# Side-chain edits in a nanobody against a tetratricopeptide repeat protein

The target is a tetratricopeptide repeat domain protein from Synechococcales.

Target sequence, possibly a single domain: MEAIRRDACLRNVRLEQLQEQIKRCDAVVEAFPDDPAPRNDRYLLHSLAGNDKAACQDLRQAAKLAKAIPAERLDPQLRSDLEVRQQLCDPAGPAGAPAP

Starting nanobody, numbered sequentially rather than by an antibody scheme: EVQLLESGGGEVQPGGSLRLSCAASGSTSIILESSWYRQAPGKQREWVSTITRNGKTVYAESVKGRFTISRDNAKNTLYLQMSSLRAEDTAVYYCARMDLTDDEEWIVPWYWGQGTLVTVKP

Backbone model:
């Protein structure tokens, strides 16, 4: 019996099977609840499915989890993804707030 | 193997403009989410701009108002229009993309180009 892979959310994803992939990613998130990476991945799946609210909920939680990880141990691509996607979900963020 | 190829870099005077392009080699499809990053010599890689699947754009504060990210899905190409260039914009510019392959309908997760050098002369 194979263990759940941390990176399974975005492996072998077919657009026509997006809802099934989200369910597989649910299992990944449950298996690694303190890891921000599966939630960062599920953000993309939800966004592709048009579930912007669910996508941003995952992203906010992923950002919270990432703050518990020392910066030198946080994957640089994950850190960059979280920073960018937070601005997409919370446009009133740092000094780049969207125009009124 | 699919690779991204940046082009359009070069030397420019302060206040000048350049347009960077990022095209995928091989059979690729729709750009789902894509970003430009840059890395000056001796510095960490820095995020510049992102365009989402829905066309929403966000920019790093240091480039806001001067740079414009865009895409042409028919050509499967990402662009960065750079204006009012400054010496601190000197860097190797990289694109990173997540694509959808139309023929297989697969998500290609984040992959990177080799970079194109932009030099803003003092």
């Amino acid at each position: 019996m194979e263990a759940i892979r941390r990176d399974a959310c975005l492996r072998n994803v077919r657009l026509e099977q997006l809802q099934e992939q989200i369910k597989r990613c649910d299992a990944v998130v449950e298996a690694f609840p303190d890891d921000p990476a599966p939630r960062n991945d599920r953000y993309l799946l939800h966004s592709l499915a048009g579930n912007d609210k669910a996508a941003c909920q995952d992203l906010r939680q992923a950002a919270k989890l990432a703050k518990a990880i020392p910066a030198e141990r946080l994957d640089p691509q994950l850190r960059s993804d979280l920073e960018v996607r937070q601005q997409l979900c919370d446009p009133a963020g740092p000094a780049g707030a969207p125009a009124p | 193997e699919v690779q991204l190829l940046e082009s359009g870099g070069g030397e420019v005077q302060p206040g000048g403009s350049l347009r960077l392009s990022c095209a995928a080699s091989g059979s690729t499809s729709i750009i789902l989410e894509s970003s430009w990053y840059r890395q000056a010599p001796g510095k960490q890689r820095e995020w510049v701009s992102t365009i989402t699947r829905n066309g929403k754009t966000v920019y790093a504060e240091s480039v806001k108002g001067r740079f414009t990210i865009s895409r042409d899905n028919a050509k499967n190409t990402l662009y960065l229009q750079m204006s009012s260039l400054r010496a601190e914009d000197t860097a190797v510019y990289y694109c990173a993309r997540m694509d959808l392959t139309d023929d297989e309908e697969w998500i290609v997760p984040w992959y990177w180009g080799q970079g194109t050098l932009v030099t803003v002369k003092p």

Structures and outcomes alike are computed, so every ranking rests on prediction rather than experiment.

## T50L + V58Y

The CDR2 variant T50L + V58Y ranks lower than the starting design, which remains the incumbent. Binder T50 originally rests against target V84, and binder V58 against target L88. The larger replacements may crowd this helix, but the complex cannot be placed reliably, and the pair does not separate their effects.

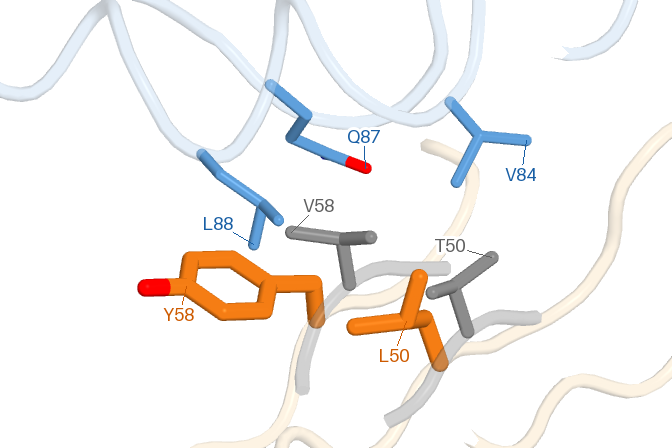
T50L + V58Y beside target V84, Q87 and L88, with old side chains gray, new ones orange and target residues blue. Here and below, any dashes link polar atoms that lie close in one sampled model; the discussion ignores those that don't recur across predictions.

## W106G

W106G, in CDR3, is predicted to boost binding and is kept. The tryptophan lies against target loop residues N12, V13 and R14, whereas glycine only grazes N12 and V13. Among other shifts, binder E105 no longer sits near the like charge of target E16. Shedding the bulky ring may let CDR3 settle more comfortably along the loop.

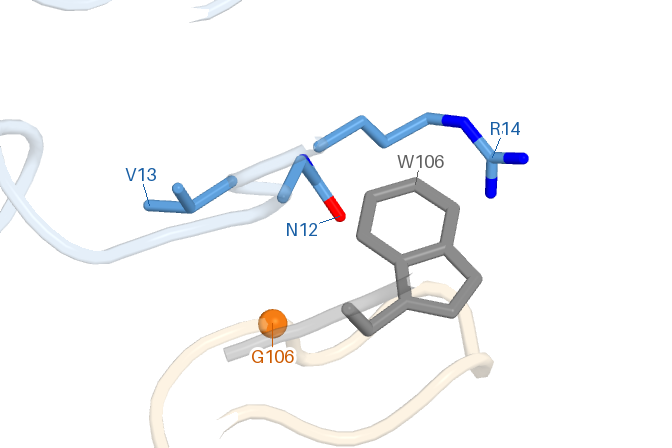
W106G beside target N12, V13 and R14.

## E105D

Shortening the neighbouring acid with E105D ranks higher, giving a new incumbent. Binder E105 makes a backbone hydrogen bond with target N12, while D105 merely brushes target R11. These contacts do not explain the gain.

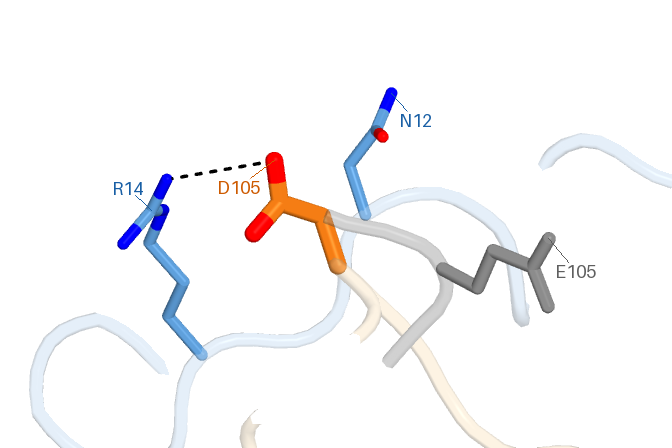
E105D with target N12 and R14.

## R53M + W110Y

R53M + W110Y, spanning CDR2 and CDR3, is predicted to diminish binding and is dropped. Methionine sits more fully against target L48 than arginine does. Tyrosine keeps the tryptophan's contact with target Q77 and adds a hydrogen bond to target D81. These apparent gains leave the loss unexplained, and neither edit can be blamed alone.

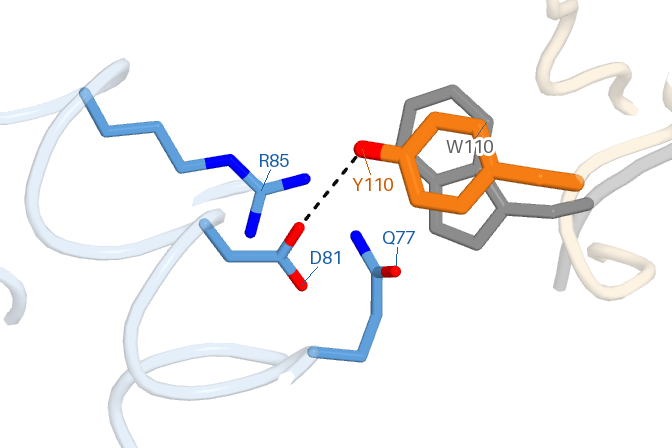
W110Y near target Q77, D81 and R85.

## Y59W + G106I

With Y59W + G106I the design ranks far lower, and the incumbent stands. In CDR2, position 59 loses its backbone hydrogen bond to target Q87. In CDR3, isoleucine leans on target R14, where glycine skims target L10, N12 and V13. A branched side chain may hinder the loop's fit, although Y59W could also be responsible.

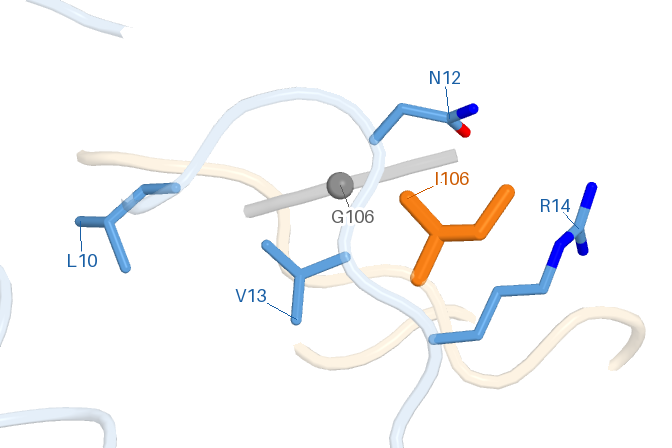
G106I with target L10, N12, V13 and R14.

## V58Y

Alone, V58Y ranks far lower and is rejected. The incumbent's valine nestles against target Q87 and L88, but tyrosine yields no dependable model of the complex. Both variants carrying it behave this way, suggesting that this spot on the helix suits a compact hydrophobic group better than a large ring.

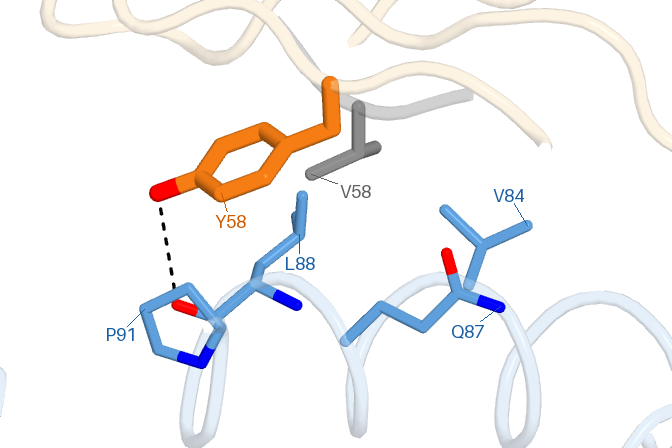
V58Y near target V84, Q87, L88 and P91.

## W110K

The CDR3 edit W110K is predicted to diminish binding sharply and is discarded. Lysine forms a salt bridge with target D81 in place of the ring's packing on target Q77. Binder Y37 also loses its contacts with target Q77 and S80, and binder L32 leaves target L48. A charge pair apparently cannot replace the broad aromatic surface.

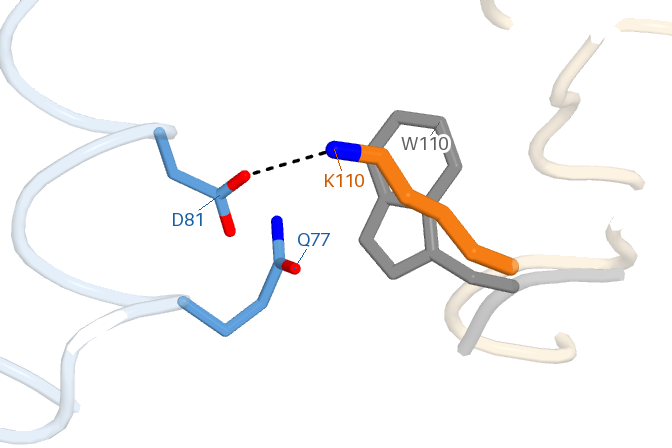
W110K beside target Q77 and D81.

## M98V

M98V, early in CDR3, ranks higher and is carried forward. Both side chains contact target L44. Elsewhere, backbone hydrogen bonds appear between binder E104 and target N12, and between binder I107 and target L10, though binder Y59 loses its bond to target Q87. The shorter, stiffer valine may help align CDR3 with the target loop.

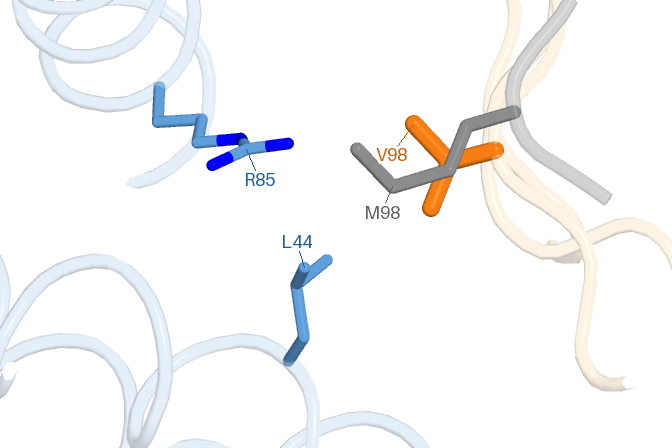
M98V with target L44 and R85.

## D99I + G106P

The CDR3 pair D99I + G106P leaves the ranking essentially unchanged and is not adopted. Position 99 has no persistent target contact either way, and proline, like glycine, touches the target only lightly. The backbone bonds gained with M98V disappear, while binder L32 gains contact with target L44. Opposing effects may cancel.

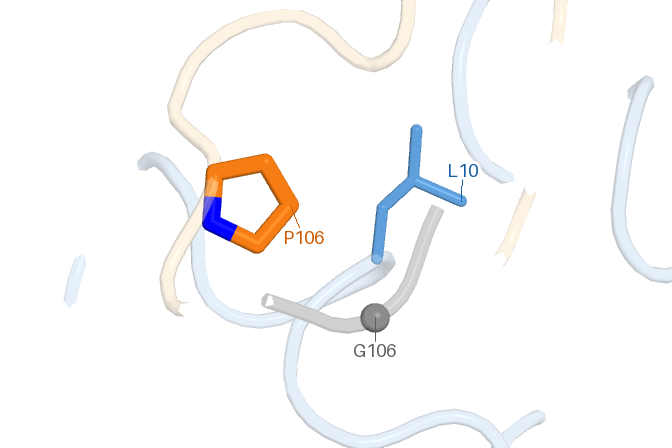
G106P near target L10, with the old binder laid onto the new pose.

## D99I + D105E

D99I + D105E is predicted to boost binding and becomes the incumbent, restoring the original glutamate. Position 99 still lacks a stable partner, and either acid at 105 only brushes target L10, R11 and N12. Binder L32 gains packing on target L44, and binder E33 a hydrogen bond to target Y43. The benefit seems indirect and cannot be assigned to either edit.

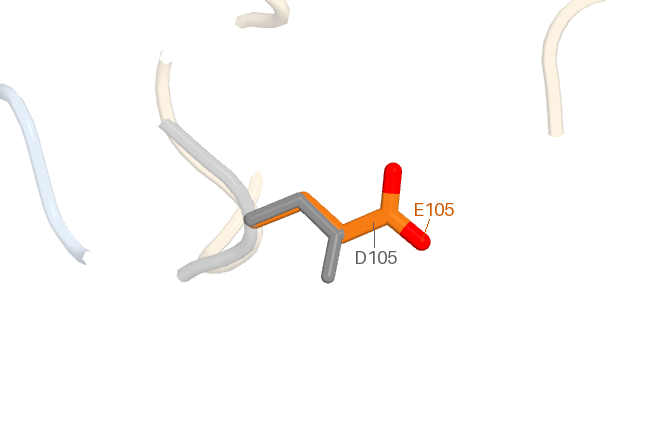
D105E, with no target residue close enough to draw.

## T57I + P109D

Combining CDR2 and CDR3 edits, T57I + P109D ranks higher, and both are kept. Position 57 has no lasting target contact before or after, and aspartate gives up proline's faint contact with target L10. Binder W47 and R53 now pack against target Q87 and L48, respectively, and the backbone of binder E104 bonds to target R14, while binder I107 leaves target L10. The pair may act by repositioning the loops.

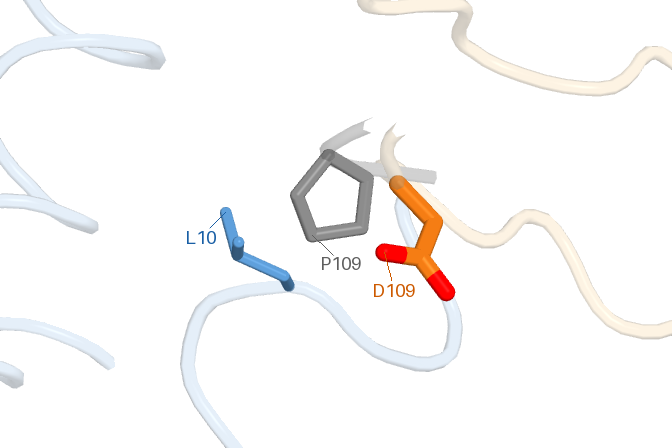
P109D with target L10.

## L32W + V98M

L32W + V98M ranks level with the incumbent, which is retained. In CDR1, tryptophan preserves leucine's packing on target L44 and L48 and adds a hydrogen bond to the L44 backbone. Methionine, like valine, contacts target L44. Since valine ranks higher in the earlier comparison, its reversal could mask a benefit from tryptophan, but no variant isolates L32W.

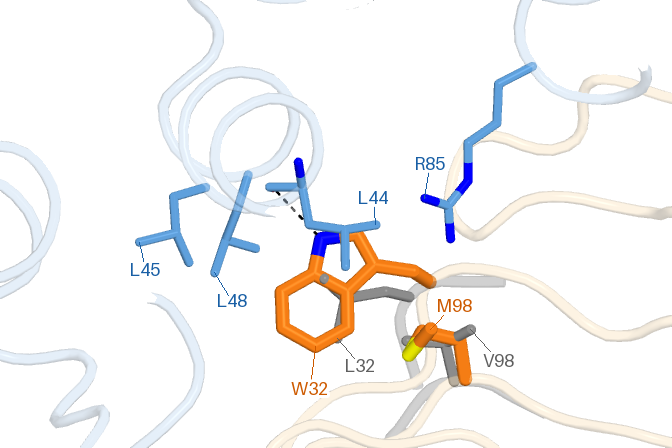
L32W + V98M among target L44, L45, L48 and R85.

## D103E

Predicted binding holds steady with D103E in CDR3, so aspartate stays. It grazes target R14, whereas glutamate finds no consistent partner. Binder E105 trades backbone bonds to target N12 for side-chain contact. The length of this peripheral acid seems to matter little.

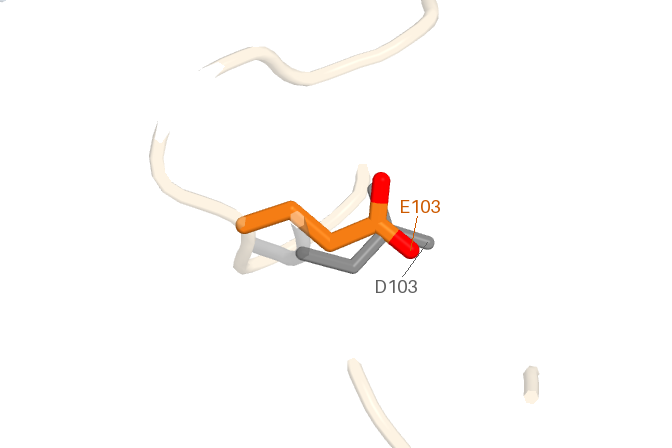
D103E, with no target residue near enough to show.

## Y59T

Y59T makes no appreciable difference to the ranking and is set aside. Tyrosine and threonine both merely skim target Q87, suggesting that the ring contributes little in this incumbent.

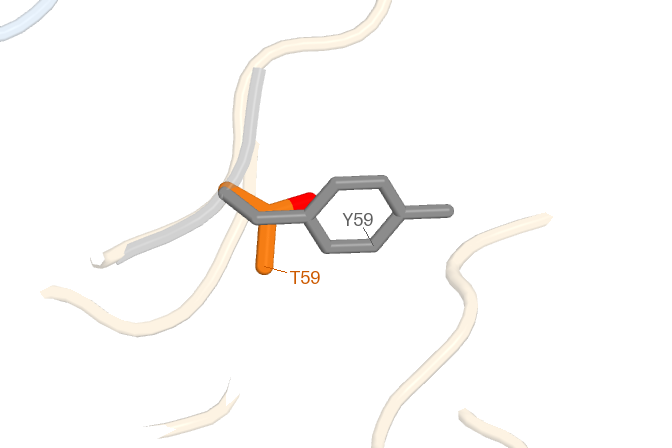
Y59T, with no target residue within drawing range.

## V108L

The CDR3 variant V108L ranks alongside the incumbent without replacing it. Both residues pack against target L10 and hydrogen-bond to its backbone, while side-chain contact shifts from target V13 to L44. Either aliphatic residue appears adequate.

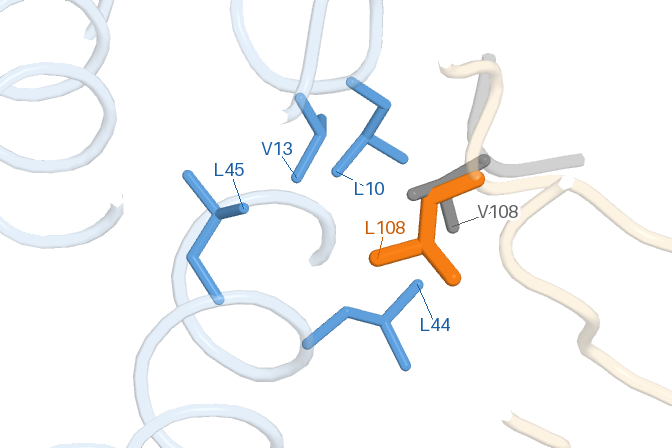
V108L among target L10, V13, L44 and L45.

## R53V

R53V is predicted to leave binding about the same and is not kept. Valine retains packing on target L48 but loses arginine's hydrogen bond to that residue's backbone. A new bond from binder N54 to the backbone of target S47 may compensate.

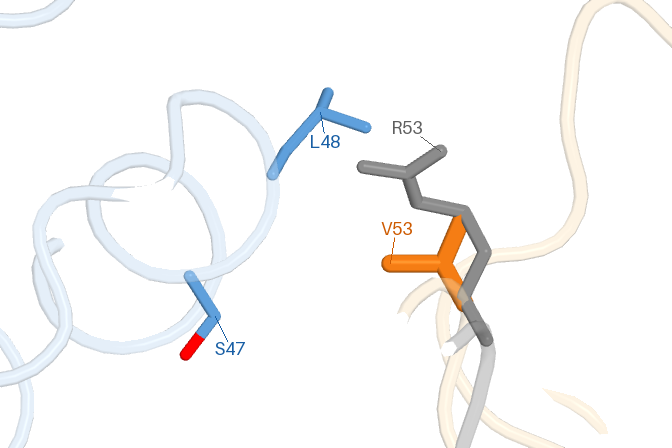
R53V beside target S47 and L48.

## I107T

The ranking scarcely moves with I107T in CDR3, and isoleucine remains. It lies against target R11, whereas threonine only brushes target L10, so that packing appears dispensable.

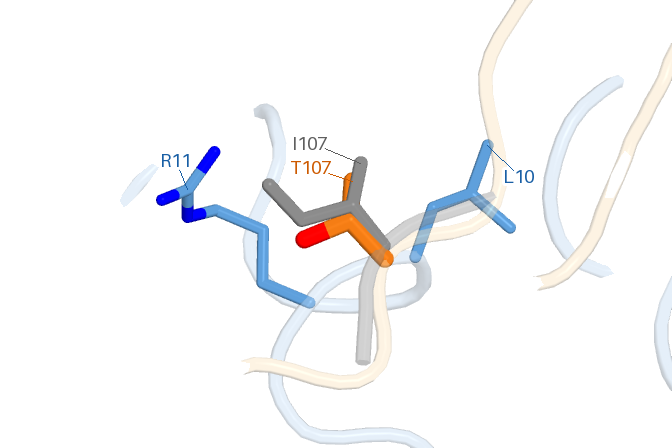
I107T near target L10 and R11.

## The overall best design and what the predictions favor

The best design carries T57I + M98V + D99I + W106G + P109D. It ranks far higher than the start, and its interface is predicted with confidence.

Final sequence: EVQLLESGGGEVQPGGSLRLSCAASGSTSIILESSWYRQAPGKQREWVSTITRNGKIVYAESVKGRFTISRDNAKNTLYLQMSSLRAEDTAVYYCARVILTDDEEGIVDWYWGQGTLVTVKP

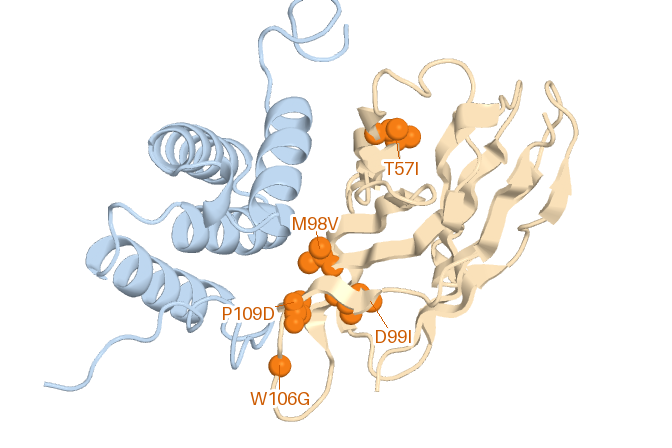
The final complex, with the target pale blue, the binder pale orange and side chains that differ from the start as orange spheres.

The predictions favor hydrophobic cover for the target's helices. Binder I30, L32 and V98 meet the patch formed by target L44 and L48, where binder position 53 accepts arginine or valine. Binder W47, T50, T52 and a compact V58 cover target V84, Q87 and L88. Nearby, binder W110 lays its ring against target Q77 and D81, framework Y37 hydrogen-bonds to target Q77 and S80, and binder E33 forms a salt bridge with target R85. Several of these positions are never varied, so their roles rest on modelled contacts alone.

Along the target loop from L10 to L15, the predictions favor backbone hydrogen bonding through binder E104, E105, G106 and V108. Glycine is preferred to tryptophan at 106, while aliphatic side chains at 100 and 108 supply packing. Binder I57, I99 and D109 arrive in favorable pairs of edits despite lacking steady target contacts.

The predictions disfavor tyrosine at binder position 58, lysine at 110, and the combinations R53M + W110Y and Y59W + G106I. Against this target, an added hydrogen bond or salt bridge does not by itself ensure stronger predicted binding.